Client: The target is a MarR family DNA-binding transcriptional regulator from Actinomycetota, with this sequence: MAETRWLDDHEQGAWRAYLRMNTVLGAALSRQMQTESMLSMQDFEVLVHLTDVDDARLRVSELARAMRWEKSRLSHHLSRMEKRGLIGREECSSDGRGAFIVLTPEGRAAIEAAAPSHVDAVRRHFFDVLTDDDVKALTSIAGRVIARVEATDTCPSE

The starting minibinder is: MTDEELIAMLSDEELKEIYRLYKESDSEEGFEELKRYVRRLLERLGIEISEFIPGPPTDNAFGRFLFRIAAAAFKYLKANSPEFRRELAQ

Predicted structure:
């Protein structure tokens, strides 16, 4: 019978702090976006992904994969964003199949307008309480964890 | 006419109402309410929607116009209304 390798007290303390930080920080940043911009955090996340690609266009399936959203949930949200003019749909001309979600000029203006106050909030709530060494450690820790998770997800072995 | 020229013709209370309605416009009912409100404003001012939407006023074109006007209202209020800035801080 496989025995559980429980977290020790130090590890459990760190793990619980990490989970609580994600909840508390996430709520604070969502509230900031809602009150200081024209966007929700969900709107902002979609727009960020679109601006991160060279031609500012993504298929719904690609965007859902990048955001780790269930596709029908994302499709519903995108329809609401389209009604508000933040994104559009473009008939594919290069491959002749399917449609792309595209950033409208209004959507680009919206994310550009929202970004400064959002960065200020990220600084106030997160980076202003960290040392330079903390930031370096965070980058290293996150990088190692992401690499492990993504290797497990894409590995053909069990 | 520019979006800024339209905003300059509206009162602070009208601008605040556009902003509030926009924040609630991701439902079908909310979108229609915002559309009705802005249409009434344009009618009162004697302004044709064609000045802001070149071509057919499709739902998407109208939605983009409403976003532009709401964004301009938000920008103006943040710059010019201490009361609005205090409301955002709450």

Consultant: All the structures and binding effects here come from computation, not measurement.

Client: Is the target predicted to be bound less tightly after R64N in the binder?

Consultant: Yes, less tightly. R64, on the binder's fourth helix, lies against the target's G85 and forms a salt bridge with its E106. Asparagine is shorter and neutral, so it probably cannot replace that pairing, and the variant has no reliably modelled placement. The starting design remains the current lead.

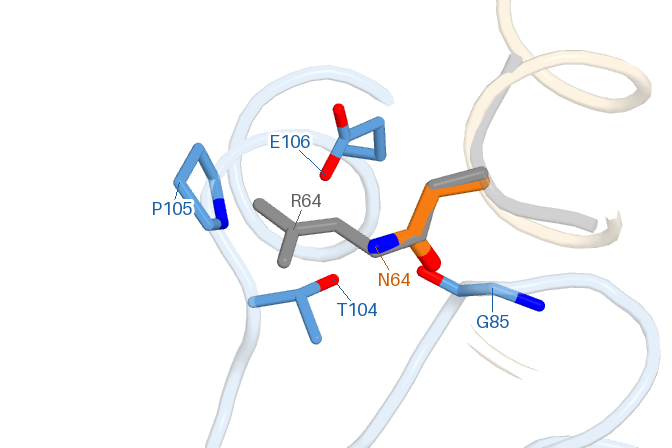
R64N near the target's G85, P105 and E106, with the old side chain gray, the new one orange and target residues blue. The close-ups each come from a single predicted structure, whose polar contacts are dashed; the text counts only contacts that most of the models share.

Client: Would E28K be expected to help or hurt the interaction?

Consultant: Neither, really. E28, on the binder's third helix, pairs with the target's K83, whereas lysine only grazes it. That salt bridge seems dispensable, and the current lead stays.

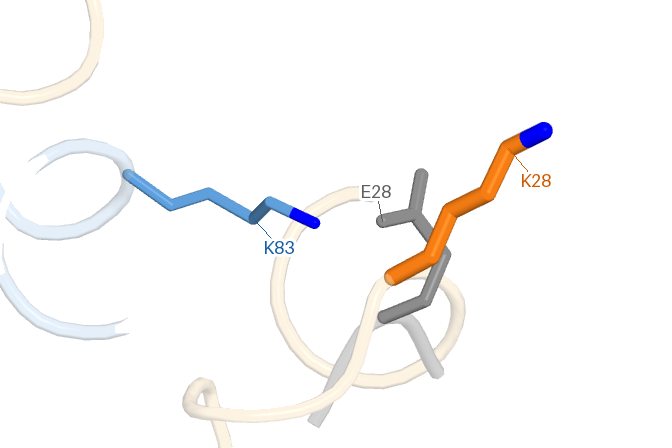
E28K beside the target's K83.

Client: Is the Y19L+D26S variant expected to keep, gain or lose binding?

Consultant: It is likely to lose binding. Y19, on the binder's second helix, rests on the target's M38, and the loop residue D26 forms a salt bridge with the target's R80. The substitutions remove a ring and a charge, leaving the binding arrangement uncertain. Either could be responsible, and neither is kept.

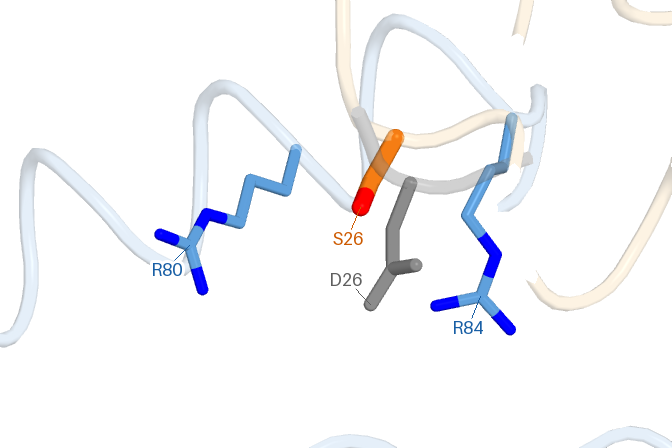
D26S with the target's R80 and R84.

Client: Will the modelled binding be weaker after Y22R+F31L?

Consultant: Yes, weaker. The binder's Y22, on helix two, sits against the target's M38 and R84, while its F31, on helix three, leans on the target's K83. No dependable complex emerges without these rings. Aromatic faces suit methionine and the hydrocarbon stretches of basic side chains, but I cannot divide the loss between the substitutions.

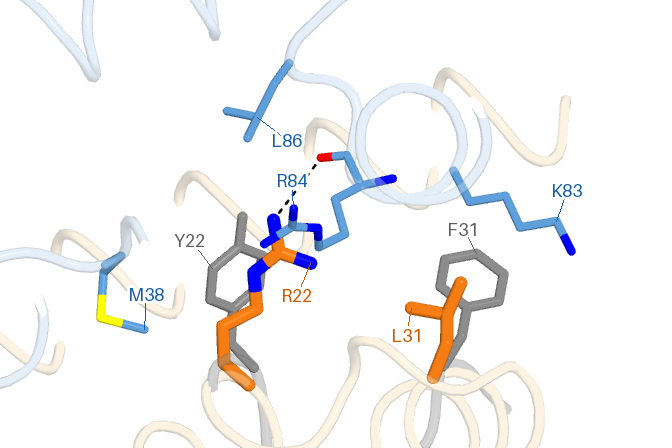
Y22R+F31L among the target's M38, K83, R84 and L86.

Client: Does F67G help or hurt in the predictions?

Consultant: It hurts. From the binder's fourth helix, F67 covers a largely nonpolar patch formed by the target's M38, L86, E106 and A110. Glycine offers no side chain to fill that space and may also loosen the helix. The variant cannot be positioned with confidence, so F67 stays.

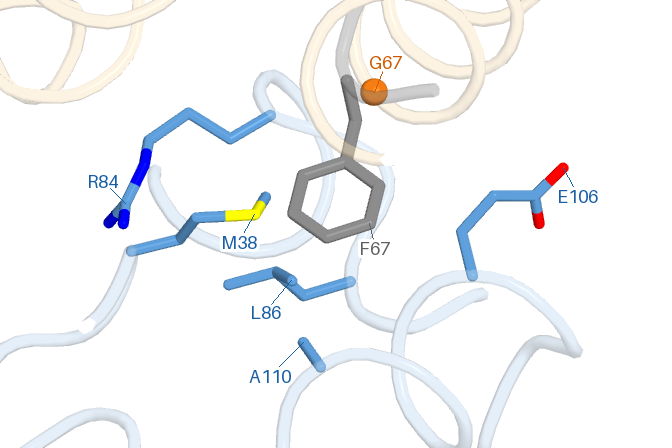
F67G facing the target's M38, L86, E106 and A110.

Client: What is expected of Y22K: binding kept, gained or lost?

Consultant: Probably lost, again with no trustworthy placement. This time position 22 changes alone. Lysine lacks the flat face that tyrosine presents to the target's M38 and R84, and its charge may repel R84. The starting design is still the current lead.

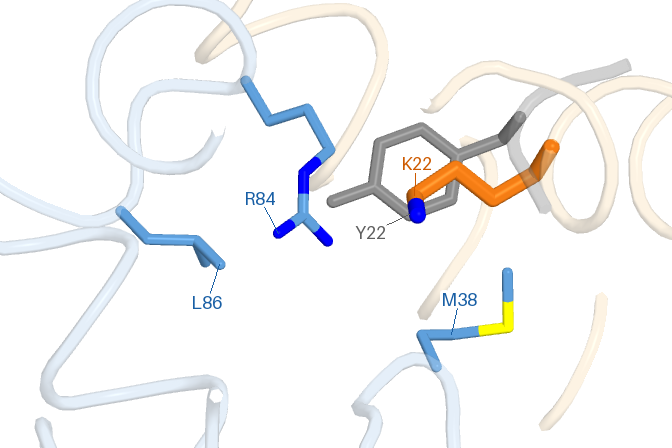
Y22K near the target's M38, R84 and L86.

Client: Is a looser hold on the target predicted after D26E+E28D?

Consultant: No, an about equally tight one. The binder's E26 still touches the target's R80 but gives up the salt bridge, while D28 preserves the pairing with the target's K83. These acidic positions appear to tolerate a change of length, and the current lead is unchanged.

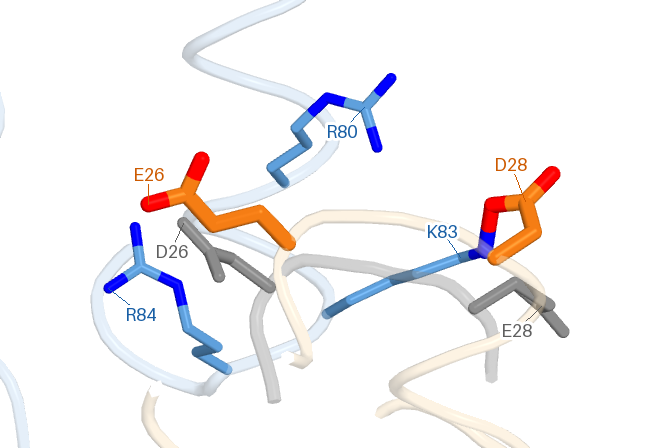
D26E+E28D with the target's R80, K83 and R84.

Client: Would N60S+A70S help or hurt the computed interaction?

Consultant: It helps. Both sit on the binder's fourth helix. S60 gives up the hydrogen bond that N60 makes to the target's E82, and S70, like the alanine, only brushes the target's M38. Elsewhere, the binder's D26 gains a salt bridge with the target's R84. That may contribute, but the local contacts do not explain the gain, and neither substitution can be credited alone. Both enter the current lead.

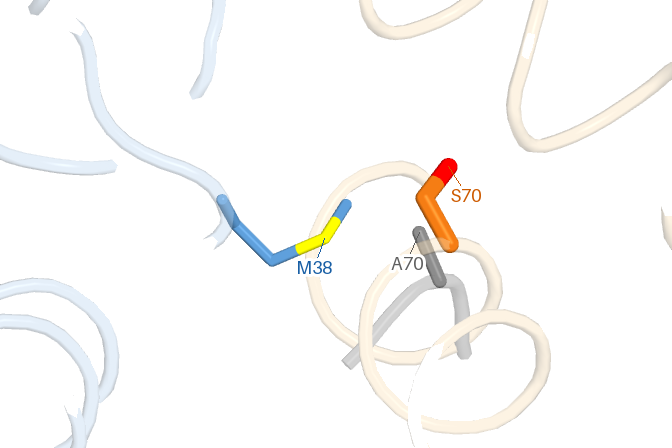
A70S beside the target's M38.

Client: Should I expect the Y19D+G63S variant to keep, gain or lose binding?

Consultant: Expect a large loss, with no convincing bound arrangement. In the current lead, the binder's Y19 just grazes the target's Q34, and G63, on helix four, skims the target's K83, R84 and G85. Such light contacts explain little. Serine might crowd a close approach, or aspartate might disturb the binder's own packing. Both are dropped.

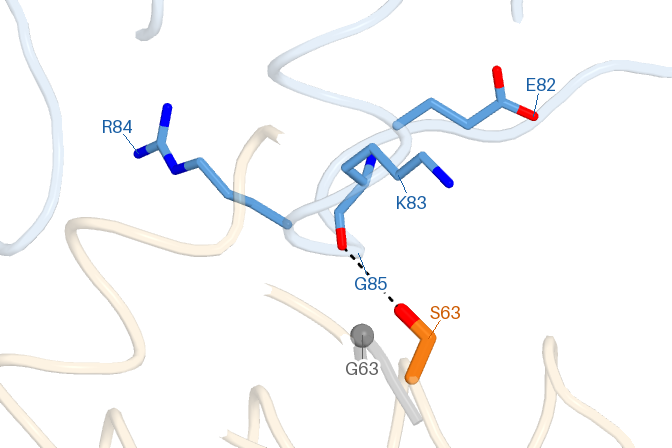
G63S near the target's E82, K83, R84 and G85.

Client: Will predicted binding be less tight after P57I?

Consultant: No, about equally tight. Position 57 lies in a binder loop, and neither proline nor isoleucine makes lasting contact with the target. Proline stays.

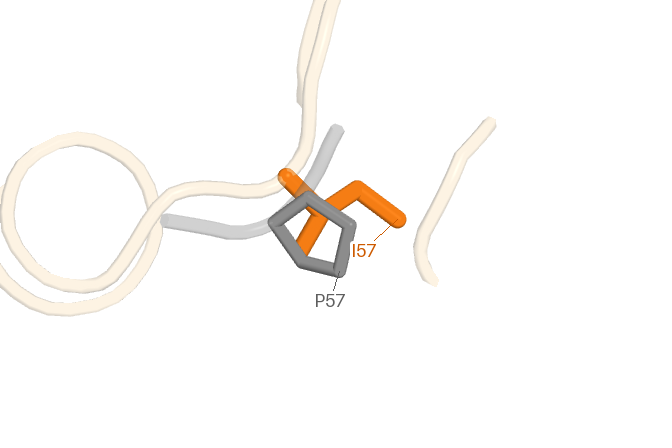
P57I, with no target residue close enough to be drawn.

Client: Is Y22W predicted to help or hurt?

Consultant: To help. Tryptophan keeps tyrosine's packing against the target's M38 and R84 and adds a hydrogen bond to the M38 backbone, presumably through its ring NH. A broad aromatic face with a hydrogen bond donor seems well suited here. W22 joins S60 and S70 in the current lead.

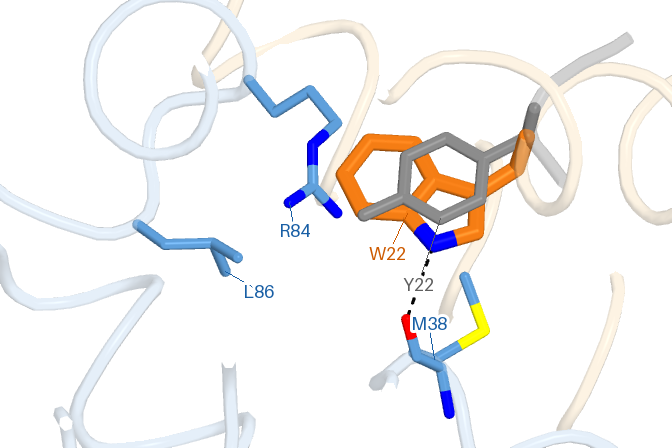
Y22W against the target's M38, R84 and L86.

Client: And is the W22E variant likely to keep, gain or lose binding?

Consultant: Likely to lose it. Glutamate leaves the target's M38 and R84, instead forming a hydrogen bond with its H76 and a salt bridge with its R80. The binder's K23, F31 and F67 also lose their packing on the target's Q34, R84 and E106, respectively. The binder apparently shifts, and the new polar contacts do not compensate. With both charges faring poorly at position 22, the ring looks important, and W22 stays.

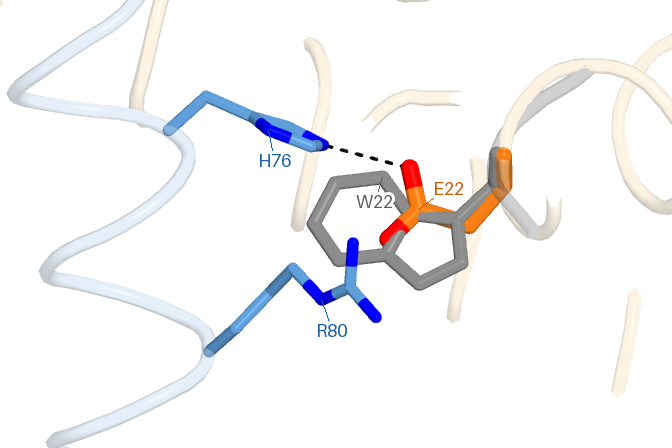
W22E with the target's H76 and R80, the old binder laid onto the new pose.

Client: Is the target expected to be held less tightly after F31W?

Consultant: Yes, less tightly. Both rings lie against the target's K83 and R84, so the contacts do not account for the difference. Tryptophan may simply be too bulky here. The current lead keeps F31.

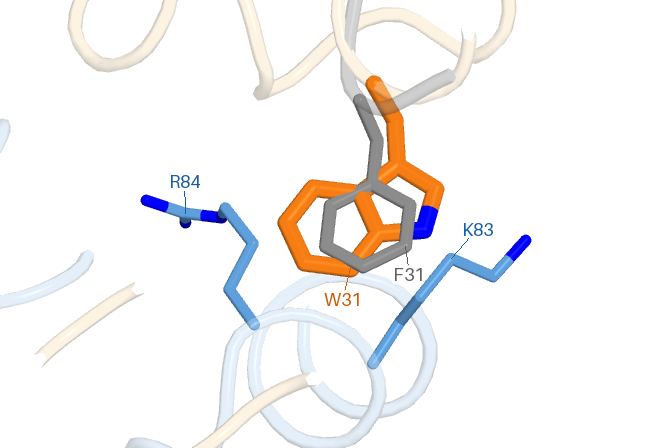
F31W beside the target's K83 and R84.

Client: Would F67Y help or hurt modelled binding?

Consultant: It helps. Tyrosine covers the same target residues as phenylalanine: M38, L86, E106 and A110. Its hydroxyl may suit the polar rim of that patch, though no new hydrogen bond appears to explain the gain. Y67 is carried into the current lead.

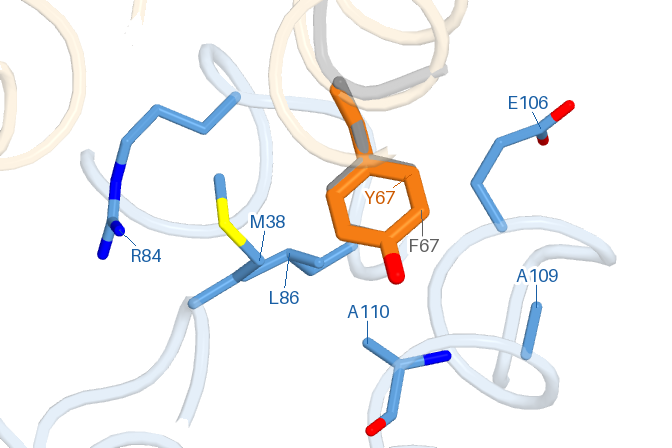
F67Y with the target's M38, L86, E106, A109 and A110.

Client: Does the prediction have the A71V+F74Y variant keeping, gaining or losing binding?

Consultant: Losing a great deal. On the binder's fourth helix, V71 touches the target's M38 only lightly, as alanine does. F74 spans the target's E36, S37 and M38, but Y74 retains only M38. The binder's Y67 also slips off M38, and its R68 off the target's E106. Extra bulk from either substitution may push the helix out of place, so neither is kept.

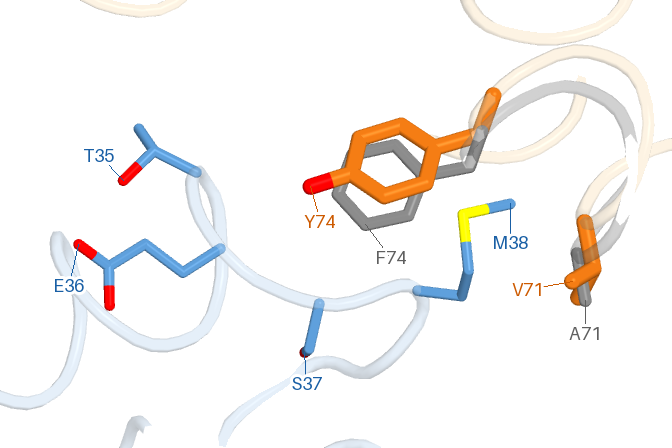
A71V+F74Y near the target's T35, E36, S37 and M38.

Client: Which design comes out best overall?

Consultant: The one carrying Y22W+N60S+A70S+F67Y, which has a confidently modelled interface and is predicted to bind far better than the start: MTDEELIAMLSDEELKEIYRLWKESDSEEGFEELKRYVRRLLERLGIEISEFIPGPPTDSAFGRFLYRISAAAFKYLKANSPEFRRELAQ

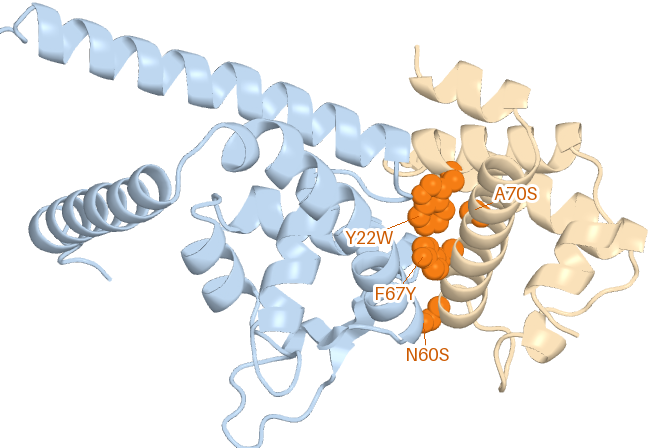
The final complex, with the target pale blue, the binder pale orange and the side chains that differ from the start as orange spheres.

Client: What does this target want from a binder?

Consultant: The predictions favor aromatic side chains gathered around the target's M38. That means tryptophan at binder position 22, which also reaches the M38 backbone and R84, tyrosine at 67 over L86 and A110, and phenylalanine retained at 74. Phenylalanine also suits position 31, against the target's K83 and R84.

Around these rings, the favored design keeps the binder's R64 paired with the target's E106, R68 resting on that same glutamate, and K23 hydrogen bonded to the backbone of the target's Q34 and S37. It carries serines at 60 and 70, supported only as a pair, while positions 28 and 57 appear tolerant.

The predictions argue against a charge at 22, asparagine at 64, glycine at 67 and tryptophan at 31. They also disfavor Y19L+D26S and, especially, Y19D+G63S and A71V+F74Y, without showing which member of each pair does the harm.